The target is a VRR-NUC domain-containing protein, and the binder is an antibody Fv.

Target sequence: MERERDIEKYLKAQVEEMGGLFMKFVSPGNDGVPDRIAIMPGGHVWFVELKTSKGRTTAIQEWQIEQLKKRDVPAIVVKGMIGARVFIETLRDEQDGLL

Starting design: VH: EVQLVESGGGLVQPGRSLRLSCTASGFTFSKYWMSWVRQAPGKGLEWVAEIRHRRRRYHTEYAESVKGRFTISRDDSKSIVYLQMNSLRTEDTALYYCTRDMIGAADDYIVNDNDDDVWGKGTTVTVSS VL: DIQMTQSPSSVSASVGDRVTITCRASQSVVHFLNWYQQKPGKAPKLLIYAASNLASGVPSRFSGSGSGTDFTLTISSLQPEDFASYFCQQFNSAPYTFGGGTKVEME

Co-folded model of the target and the binder:
Amino acid sequence: MERERDIEKYLKAQVEEMGGLFMKFVSPGNDGVPDRIAIMPGGHVWFVELKTSKGRTTAIQEWQIEQLKKRDVPAIVVKGMIGARVFIETLRDEQDGLL
Amino acid sequence: EVQLVESGGGLVQPGRSLRLSCTASGFTFSKYWMSWVRQAPGKGLEWVAEIRHRRRRYHTEYAESVKGRFTISRDDSKSIVYLQMNSLRTEDTALYYCTRDMIGAADDYIVNDNDDDVWGKGTTVTVSS
Amino acid sequence: DIQMTQSPSSVSASVGDRVTITCRASQSVVHFLNWYQQKPGKAPKLLIYAASNLASGVPSRFSGSGSGTDFTLTISSLQPEDFASYFCQQFNSAPYTFGGGTKVEME
């Protein structure tokens, strides 16, 4: 059974292998903020809302992601191991200058 | 409904070329990576090539057995993926399937909604002298 | 290239039997392994994606397990429509290699 902690473990390992940091993010009093941050070499920061493949974003989570995007801050929903793989490939492509 | 329809197969002599087409409908084609998979008569499945979407600059990957001979490409405006097969060999004889990869992404988001894979019915390529 | 070793190559079984099929990768594919079913003359059909997730419309008698290098597909109680060939595929890194297949036949 796919578990959120297994997805987080994969993301953390891959982000750290690329020289980045993958951390929990908490903002008390601000419900629905993305619960993780990926900080990559070169000063690139991504806010990440982590879900299993069957998980769903709430309206407040979607609103928080939109607020970040309106301010040109990268914010993304990562669903399941497949979503995590795609996110890591996106980070890798950016680091290699392919994007 | 989601559909992939392959065409362009046929009988060709070794050393000749053939171009396969795959027409997609029922989904947002430009958001997905697309692949070709082949199956020789009575044999197992062999992945052939993939092409990623525009956000990934249409990056391509190939099986070693076809590298340098086959070229995958796509036309997002027509929702078509192509496989140009040059310098065909008898071992390229197979049923060629077009597939939609599980790894698809929205432009601004990585969202996996448990999309099922999609396969066409295939188009047959026979390379024989 | 990541080699996928699938076993057994064939299984003779009866309706109601528990059937177990294994795939072993030559190096870790994490969770990036799919299982497909293929009936004669038909395109493959996805059963399990990313090791353990049941694809839409697939009966719950199918389940997948494993991570890293060793993966298992289980059919808990074989039904007449389950006599088919089964393939694993890794999608950790290109080329996205398939296992050699397992044919499940009526005993």

The site centres on a target helix that runs from hydrophobic M81 and I82, past R85, to acidic E89 and D93, with Y10 alongside. Binder residues carry a VH or VL prefix, unprefixed residues belong to the target, and numbering is sequential along each chain. Every structure and binding change here is a computational prediction, not an observation.

Is the VH R57L variant a stronger binder? No, it is predicted to bind about as well. The arginine, in CDR-H2, only grazes target L98, and the leucine finds no steady partner, although VL A50 now meets I82. The charge here seems to matter little, and the starting sequence remains the working design.

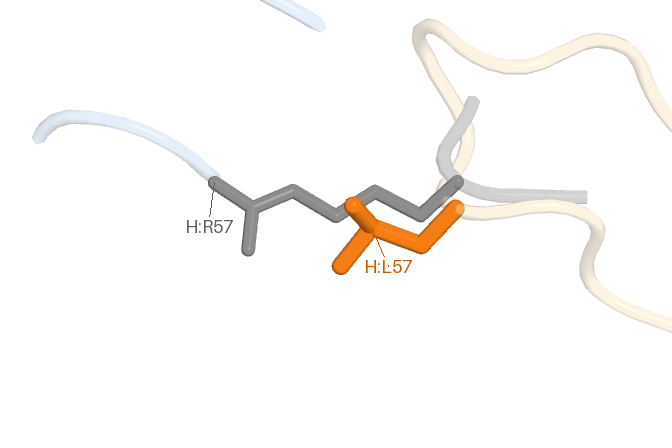
VH R57L, with the old binder laid onto the new pose, shows the old side chain in gray and the new in orange; target residues, blue in close-ups, are too distant to appear. Dashes in these pictures mark polar contacts in a single prediction; only those that persist from model to model count as bonds in the text.

Is binding preserved, improved, or reduced following VH I110R with VL S52R? Preserved, by prediction. In CDR-H3, the arginine rests against V77, where isoleucine only brushes I76, V77 and K79. In CDR-L2, the other arginine trades faint contact with M1 and E2 for a salt bridge to D6. Meanwhile VH M102 loses I82, which may offset those gains. Neither change is kept.

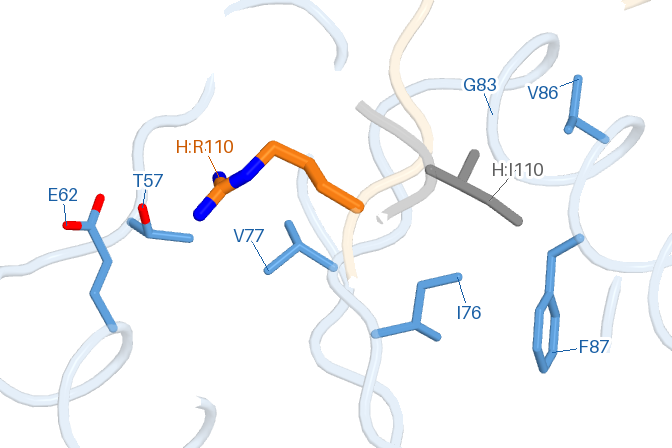
VH I110R is shown among target residues including E62, I76 and V77.

What is the binding outcome of VH R55W with VH D108H? Impaired binding, as modelled. VH R55 in CDR-H2 skims T90 and L99, and the tryptophan does no more with D93, L98 and L99. In CDR-H3, the histidine stays loosely near A75 and I76 but lacks the aspartate's slight contact with K69. Such marginal contacts do not explain the loss or say which change causes it, and both are dropped.

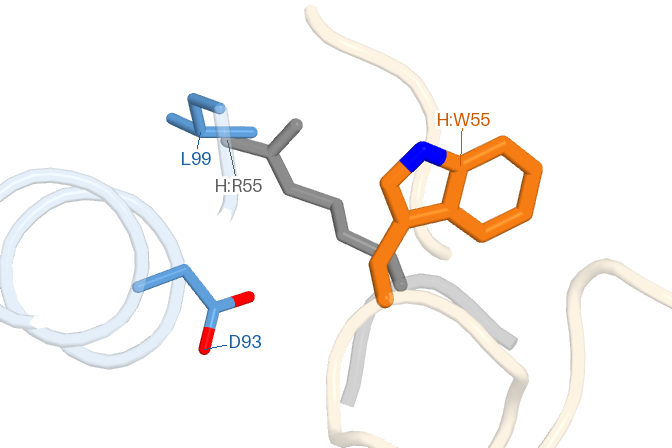
VH R55W appears near target D93 and L99, with the old binder laid onto the new pose.

After VL F32D, does the binder hold the target more or less avidly? Less avidly, the prediction says. This CDR-L1 phenylalanine lies against Y10, M81 and R85, whereas the aspartate variant cannot be placed reliably. A carboxylate might seem a good partner for R85, but it probably cannot replace a broad ring spanning aromatic and aliphatic surfaces. The phenylalanine stays.

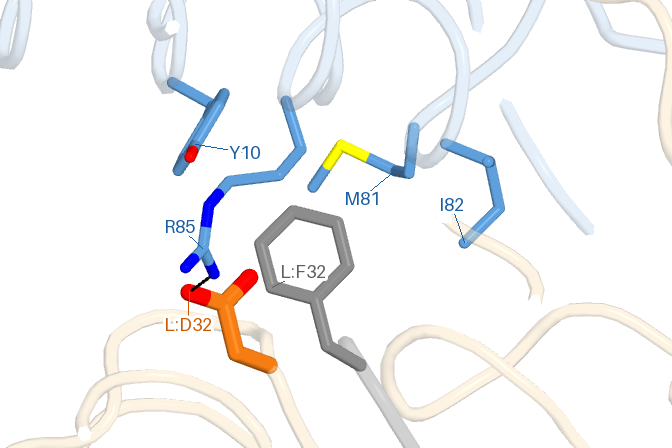
VL F32D is shown with target Y10, M81, I82 and R85.

Is the VH N112S variant likely to gain or lose affinity? Likely neither; computed affinity holds. The CDR-H3 asparagine sits at the fringe of K79, I82 and G83. The smaller serine settles against K79, and neighbouring VH V111 picks up V78, but this closer fit brings no clear benefit and is not carried forward.

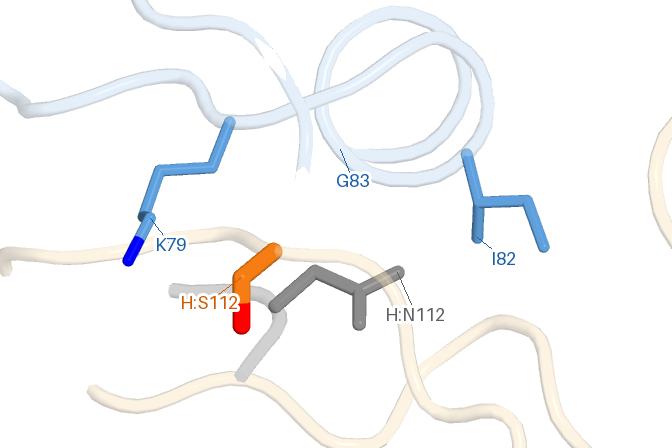
VH N112S is shown beside target K79, I82 and G83.

Does pairing VH I110T with VL N92H make a stronger binder? No, predicted binding is about the same. Threonine gives up the isoleucine's faint contacts with I76, V77 and K79. In CDR-L3, histidine keeps the backbone hydrogen bond that asparagine makes to R85. Little of substance seems to be gained or lost, and the working design stands.

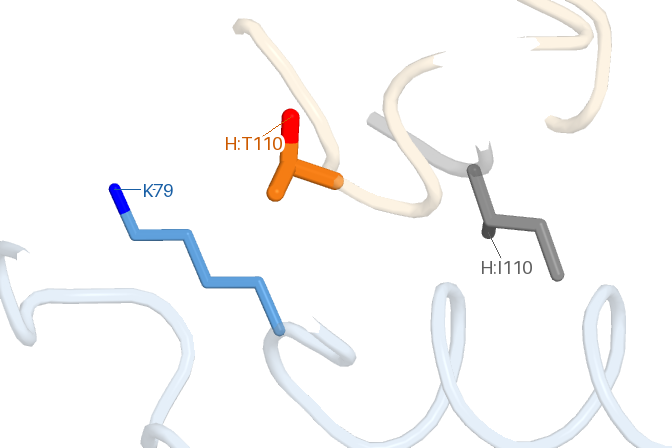
VH I110T appears near target K79, with the old binder laid onto the new pose.

Is binding preserved, improved, or reduced following VH I103D? Reduced, and sharply so in the prediction. The CDR-H3 isoleucine leans on R85, and with aspartate there is no trustworthy pose to inspect. Remember that arginine has a long hydrocarbon stem beneath its charged tip. Isoleucine plausibly covers that stem, whereas aspartate would be costly to strip of water there. The isoleucine stays.

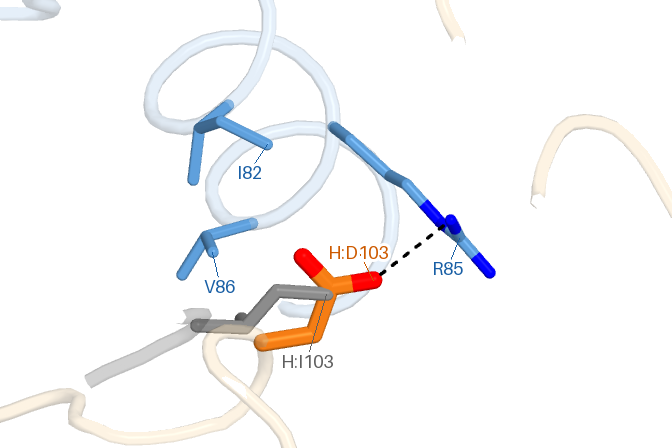
VH I103D is shown with target I82, R85 and V86.

After VH I110W and VL N53Q, does the binder bind more or less avidly? Apparently neither; modelled binding looks unchanged. Tryptophan turns glancing contacts into packing against T57 and V77. The CDR-L2 glutamine presses on E2 and S53, which asparagine hardly reaches, and VL A50 meets I82. More contact need not mean better binding, and this step is set aside.

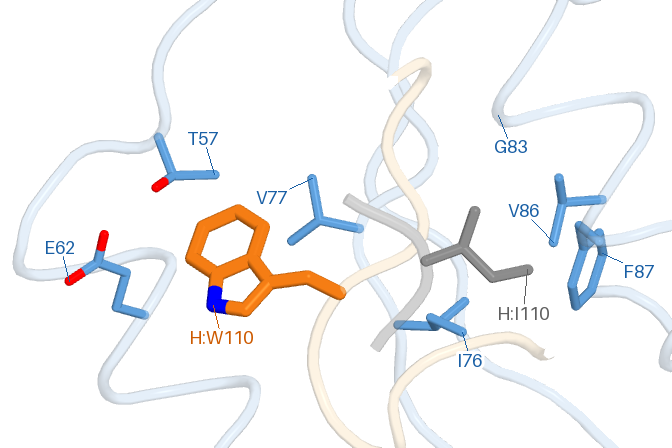
VH I110W is shown among target residues including T57, I76 and V77.

Is the variant with VH R57M and VH I110H likely to gain or lose affinity? Likely neither; affinity is expected to hold. Methionine lies more fully against L98 than arginine does. Histidine, replacing the loosely engaged isoleucine, contacts V77 and hydrogen-bonds to E62. Neither is kept. Very different side chains at VH 110 have now given similar results, suggesting a tolerant position, though each comes with a second change.

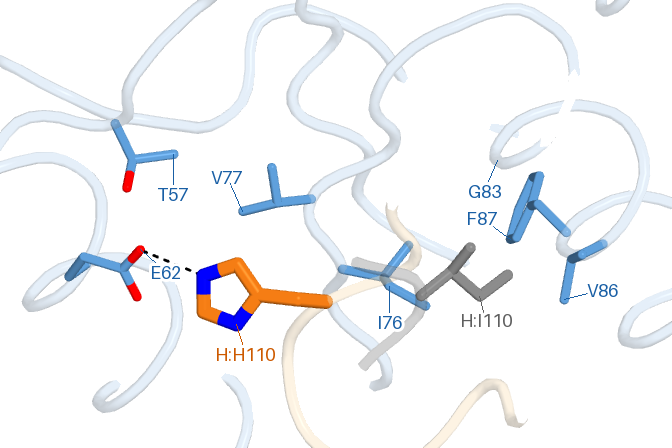
VH I110H is shown among target residues including E62, I76 and V77.

Is the VH G104Y variant a stronger binder? Yes, it is predicted to be stronger. Glycine at this CDR-H3 position has no lasting contact, while tyrosine reaches V86 on the central helix. Elsewhere, VH R56 gains a salt bridge to D96 and VL A50 meets I82. The ring probably helps by covering hydrophobic surface, and replacing glycine may also steady the loop. This becomes the working design.

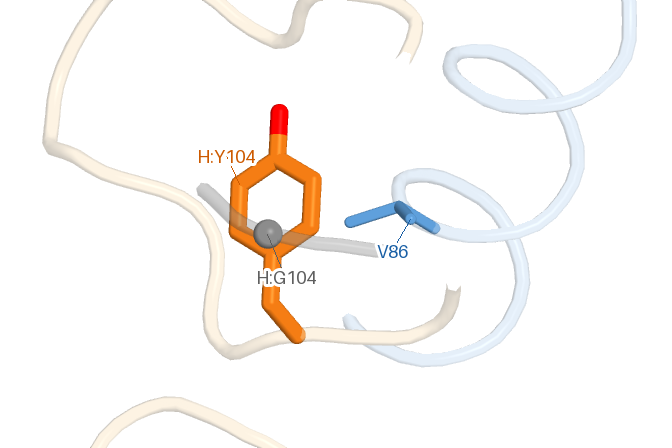
VH G104Y is shown beside target V86.

On this new background, is binding preserved, improved, or reduced following VH N112S? Greatly reduced, by prediction. Asparagine just reaches K79, and serine has no stable contact. VH R52 gains a salt bridge to E89 and VH I103 meets I82, but VH W33 leaves E89, VH M102 leaves I82, and VH R56 loses its bridge to D96. A previously neutral change now seems to disturb distant contacts, so its effect depends on its surroundings. The asparagine stays.

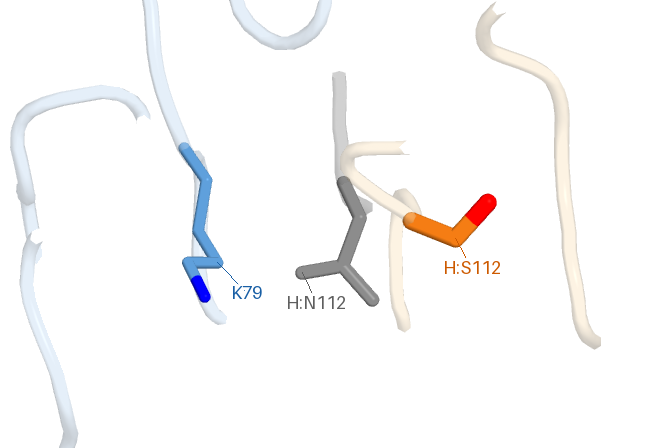
VH N112S is shown near target K79.

What is the binding outcome of VH D117L with VL H31S? Improved binding, as computed. Neither aspartate nor leucine at VH 117, in CDR-H3, holds on to the target, and both histidine and serine at VL 31, in CDR-L1, lie against M81. The contacts do not explain the gain, and neither change can take the credit alone. Both enter the working design.

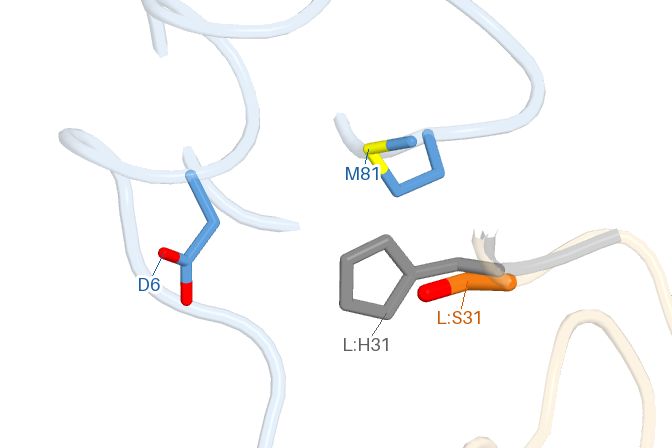
VL H31S is shown with target D6 and M81.

After VH H53K, does the binder bind more or less avidly? More avidly, it seems from the prediction. The CDR-H2 histidine grazes D93, yet lysine has no steady partner. Instead CDR-H3 rearranges: VH I103 meets I82, VH A105 meets E89, and VH A106 makes a backbone hydrogen bond to T90. Backbone bonds from VH Y109 to V77 and VH V111 to K79 disappear, as does the packing of VH R56 against R92. The benefit may be indirect, perhaps helped by positive charge near an acidic patch. The lysine is carried forward.

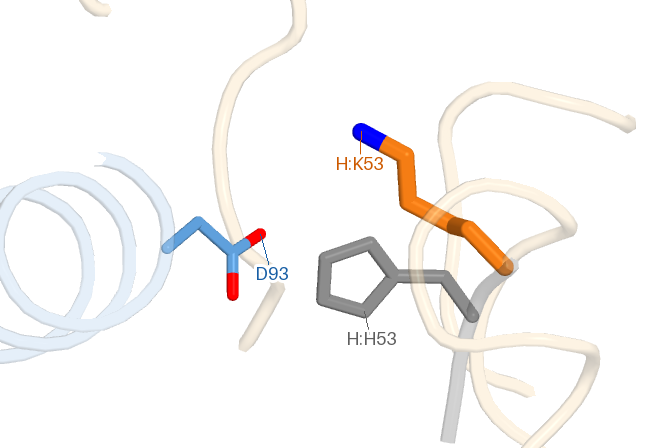
VH H53K is shown near target D93.

Is the VL S52P variant likely to gain or lose affinity? Likely neither; modelled affinity holds. Proline sits more snugly against M1 and E2 than serine does, but VL N53 loses its hydrogen bond to target S53, and VH D113 its packing against K79. The trade appears even, and the serine stays.

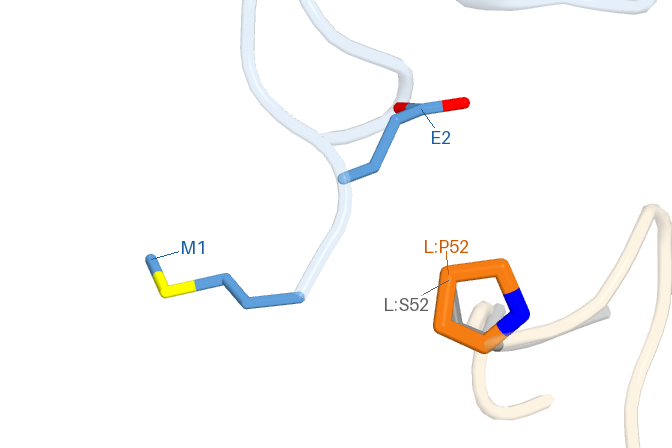
VL S52P is shown with target M1 and E2.

Is the VH R56L variant a stronger binder? No, it is predicted to be far weaker. This CDR-H2 arginine forms salt bridges with D93 and D96, lies against both and against L98, and hydrogen-bonds to the backbone of R92. Leucine keeps only packing against D93. The pose shifts, VH R55 loses D93, L98 and L99, and VH R52 gains a bridge to E89 while nearing the like charge of R85. A short, neutral side chain apparently cannot anchor this acidic end of the helix, so the change is dropped.

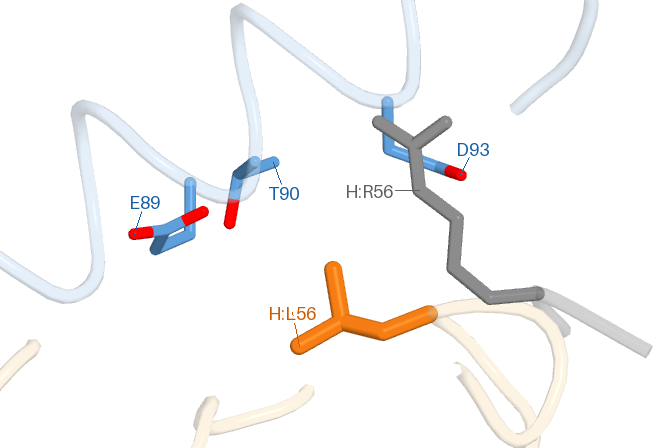
VH R56L appears with target E89, T90 and D93, the old binder laid onto the new pose.

Is binding preserved, improved, or reduced following VH R56K with VL S31H? Much reduced, as computed. Lysine keeps the salt bridge to D93 and engages E89 through another bridge and a hydrogen bond to its backbone, but lacks arginine's hold on R92, D96 and L98. The restored VL histidine contacts M81, as serine does. Charge alone may not replace arginine's reach and branched tip, although the VL change could share the blame. Neither is kept.

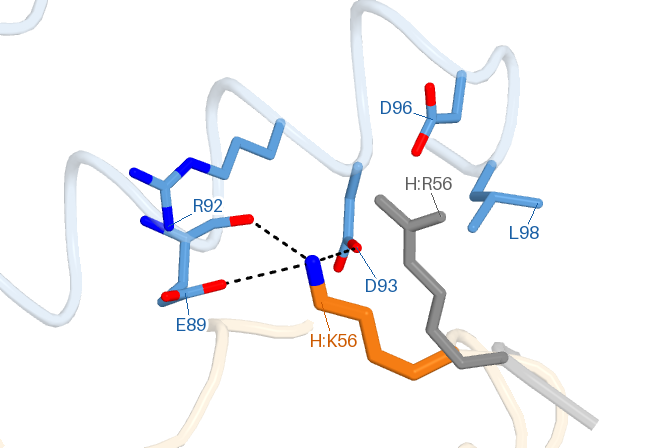
VH R56K is shown with target E89, R92, D93, D96 and L98.

What is the binding outcome of VL N92Y? Severely impaired binding, by prediction. The asparagine's backbone hydrogen bond to R85 is lost, and tyrosine merely brushes Y10, Q14 and R85. VH Y109 and VH V111 regain their backbone bonds to V77 and K79, and VH V111 meets G83, but VH R56 loses its links to R92, D96 and L98. Since histidine keeps the R85 bond in an earlier background, the larger ring may be too bulky here. The asparagine stays.

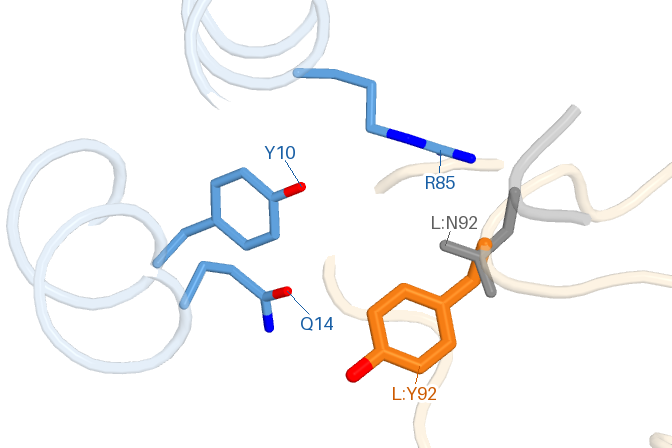
VL N92Y is shown with target Y10, Q14 and R85.

The best design overall carries VH H53K, VH G104Y, VH D117L and VL H31S. It is predicted to bind far better than the start, with a confidently modelled interface.

Final design: VH: EVQLVESGGGLVQPGRSLRLSCTASGFTFSKYWMSWVRQAPGKGLEWVAEIRKRRRRYHTEYAESVKGRFTISRDDSKSIVYLQMNSLRTEDTALYYCTRDMIYAADDYIVNDNDDLVWGKGTTVTVSS VL: DIQMTQSPSSVSASVGDRVTITCRASQSVVSFLNWYQQKPGKAPKLLIYAASNLASGVPSRFSGSGSGTDFTLTISSLQPEDFASYFCQQFNSAPYTFGGGTKVEME

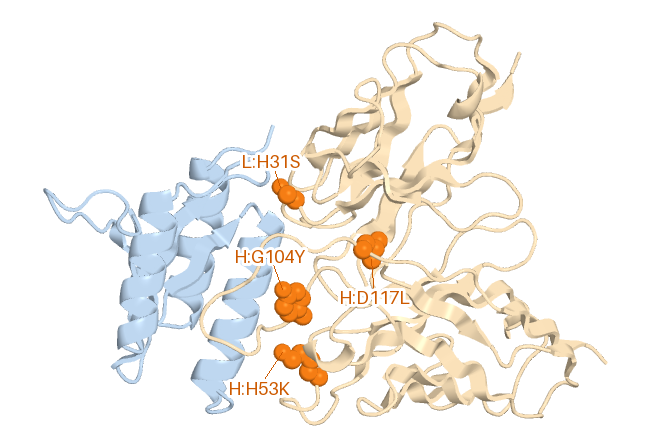
The whole final complex shows the target in pale blue, the binder in pale orange, and side chains that differ from the start as orange spheres.

So what does this target want from a binder? The predictions favor hydrophobic cover over Y10, M81, I82, R85 and V86: an aromatic ring at VL 32, an aliphatic side chain at VH 103 and tyrosine at VH 104, with VH M102, VL Y49 and VL F91 gathered around I82. At the acidic end they favor arginine at VH 56, reaching D93 and D96, with VH R55 beside it and lysine at VH 53. They also favor a residue at VL 92 that preserves the backbone bond to R85, and VL S31 with VH L117 as a pair.

They argue against aspartate at VL 32 or VH 103, leucine and probably lysine at VH 56, tyrosine at VL 92, and serine at VH 112 once VH Y104 is present. Extra contacts from VH 57, VH 110, VL 52 and VL 53 bring no clear predicted gain, so the priority is a good fit along the central helix.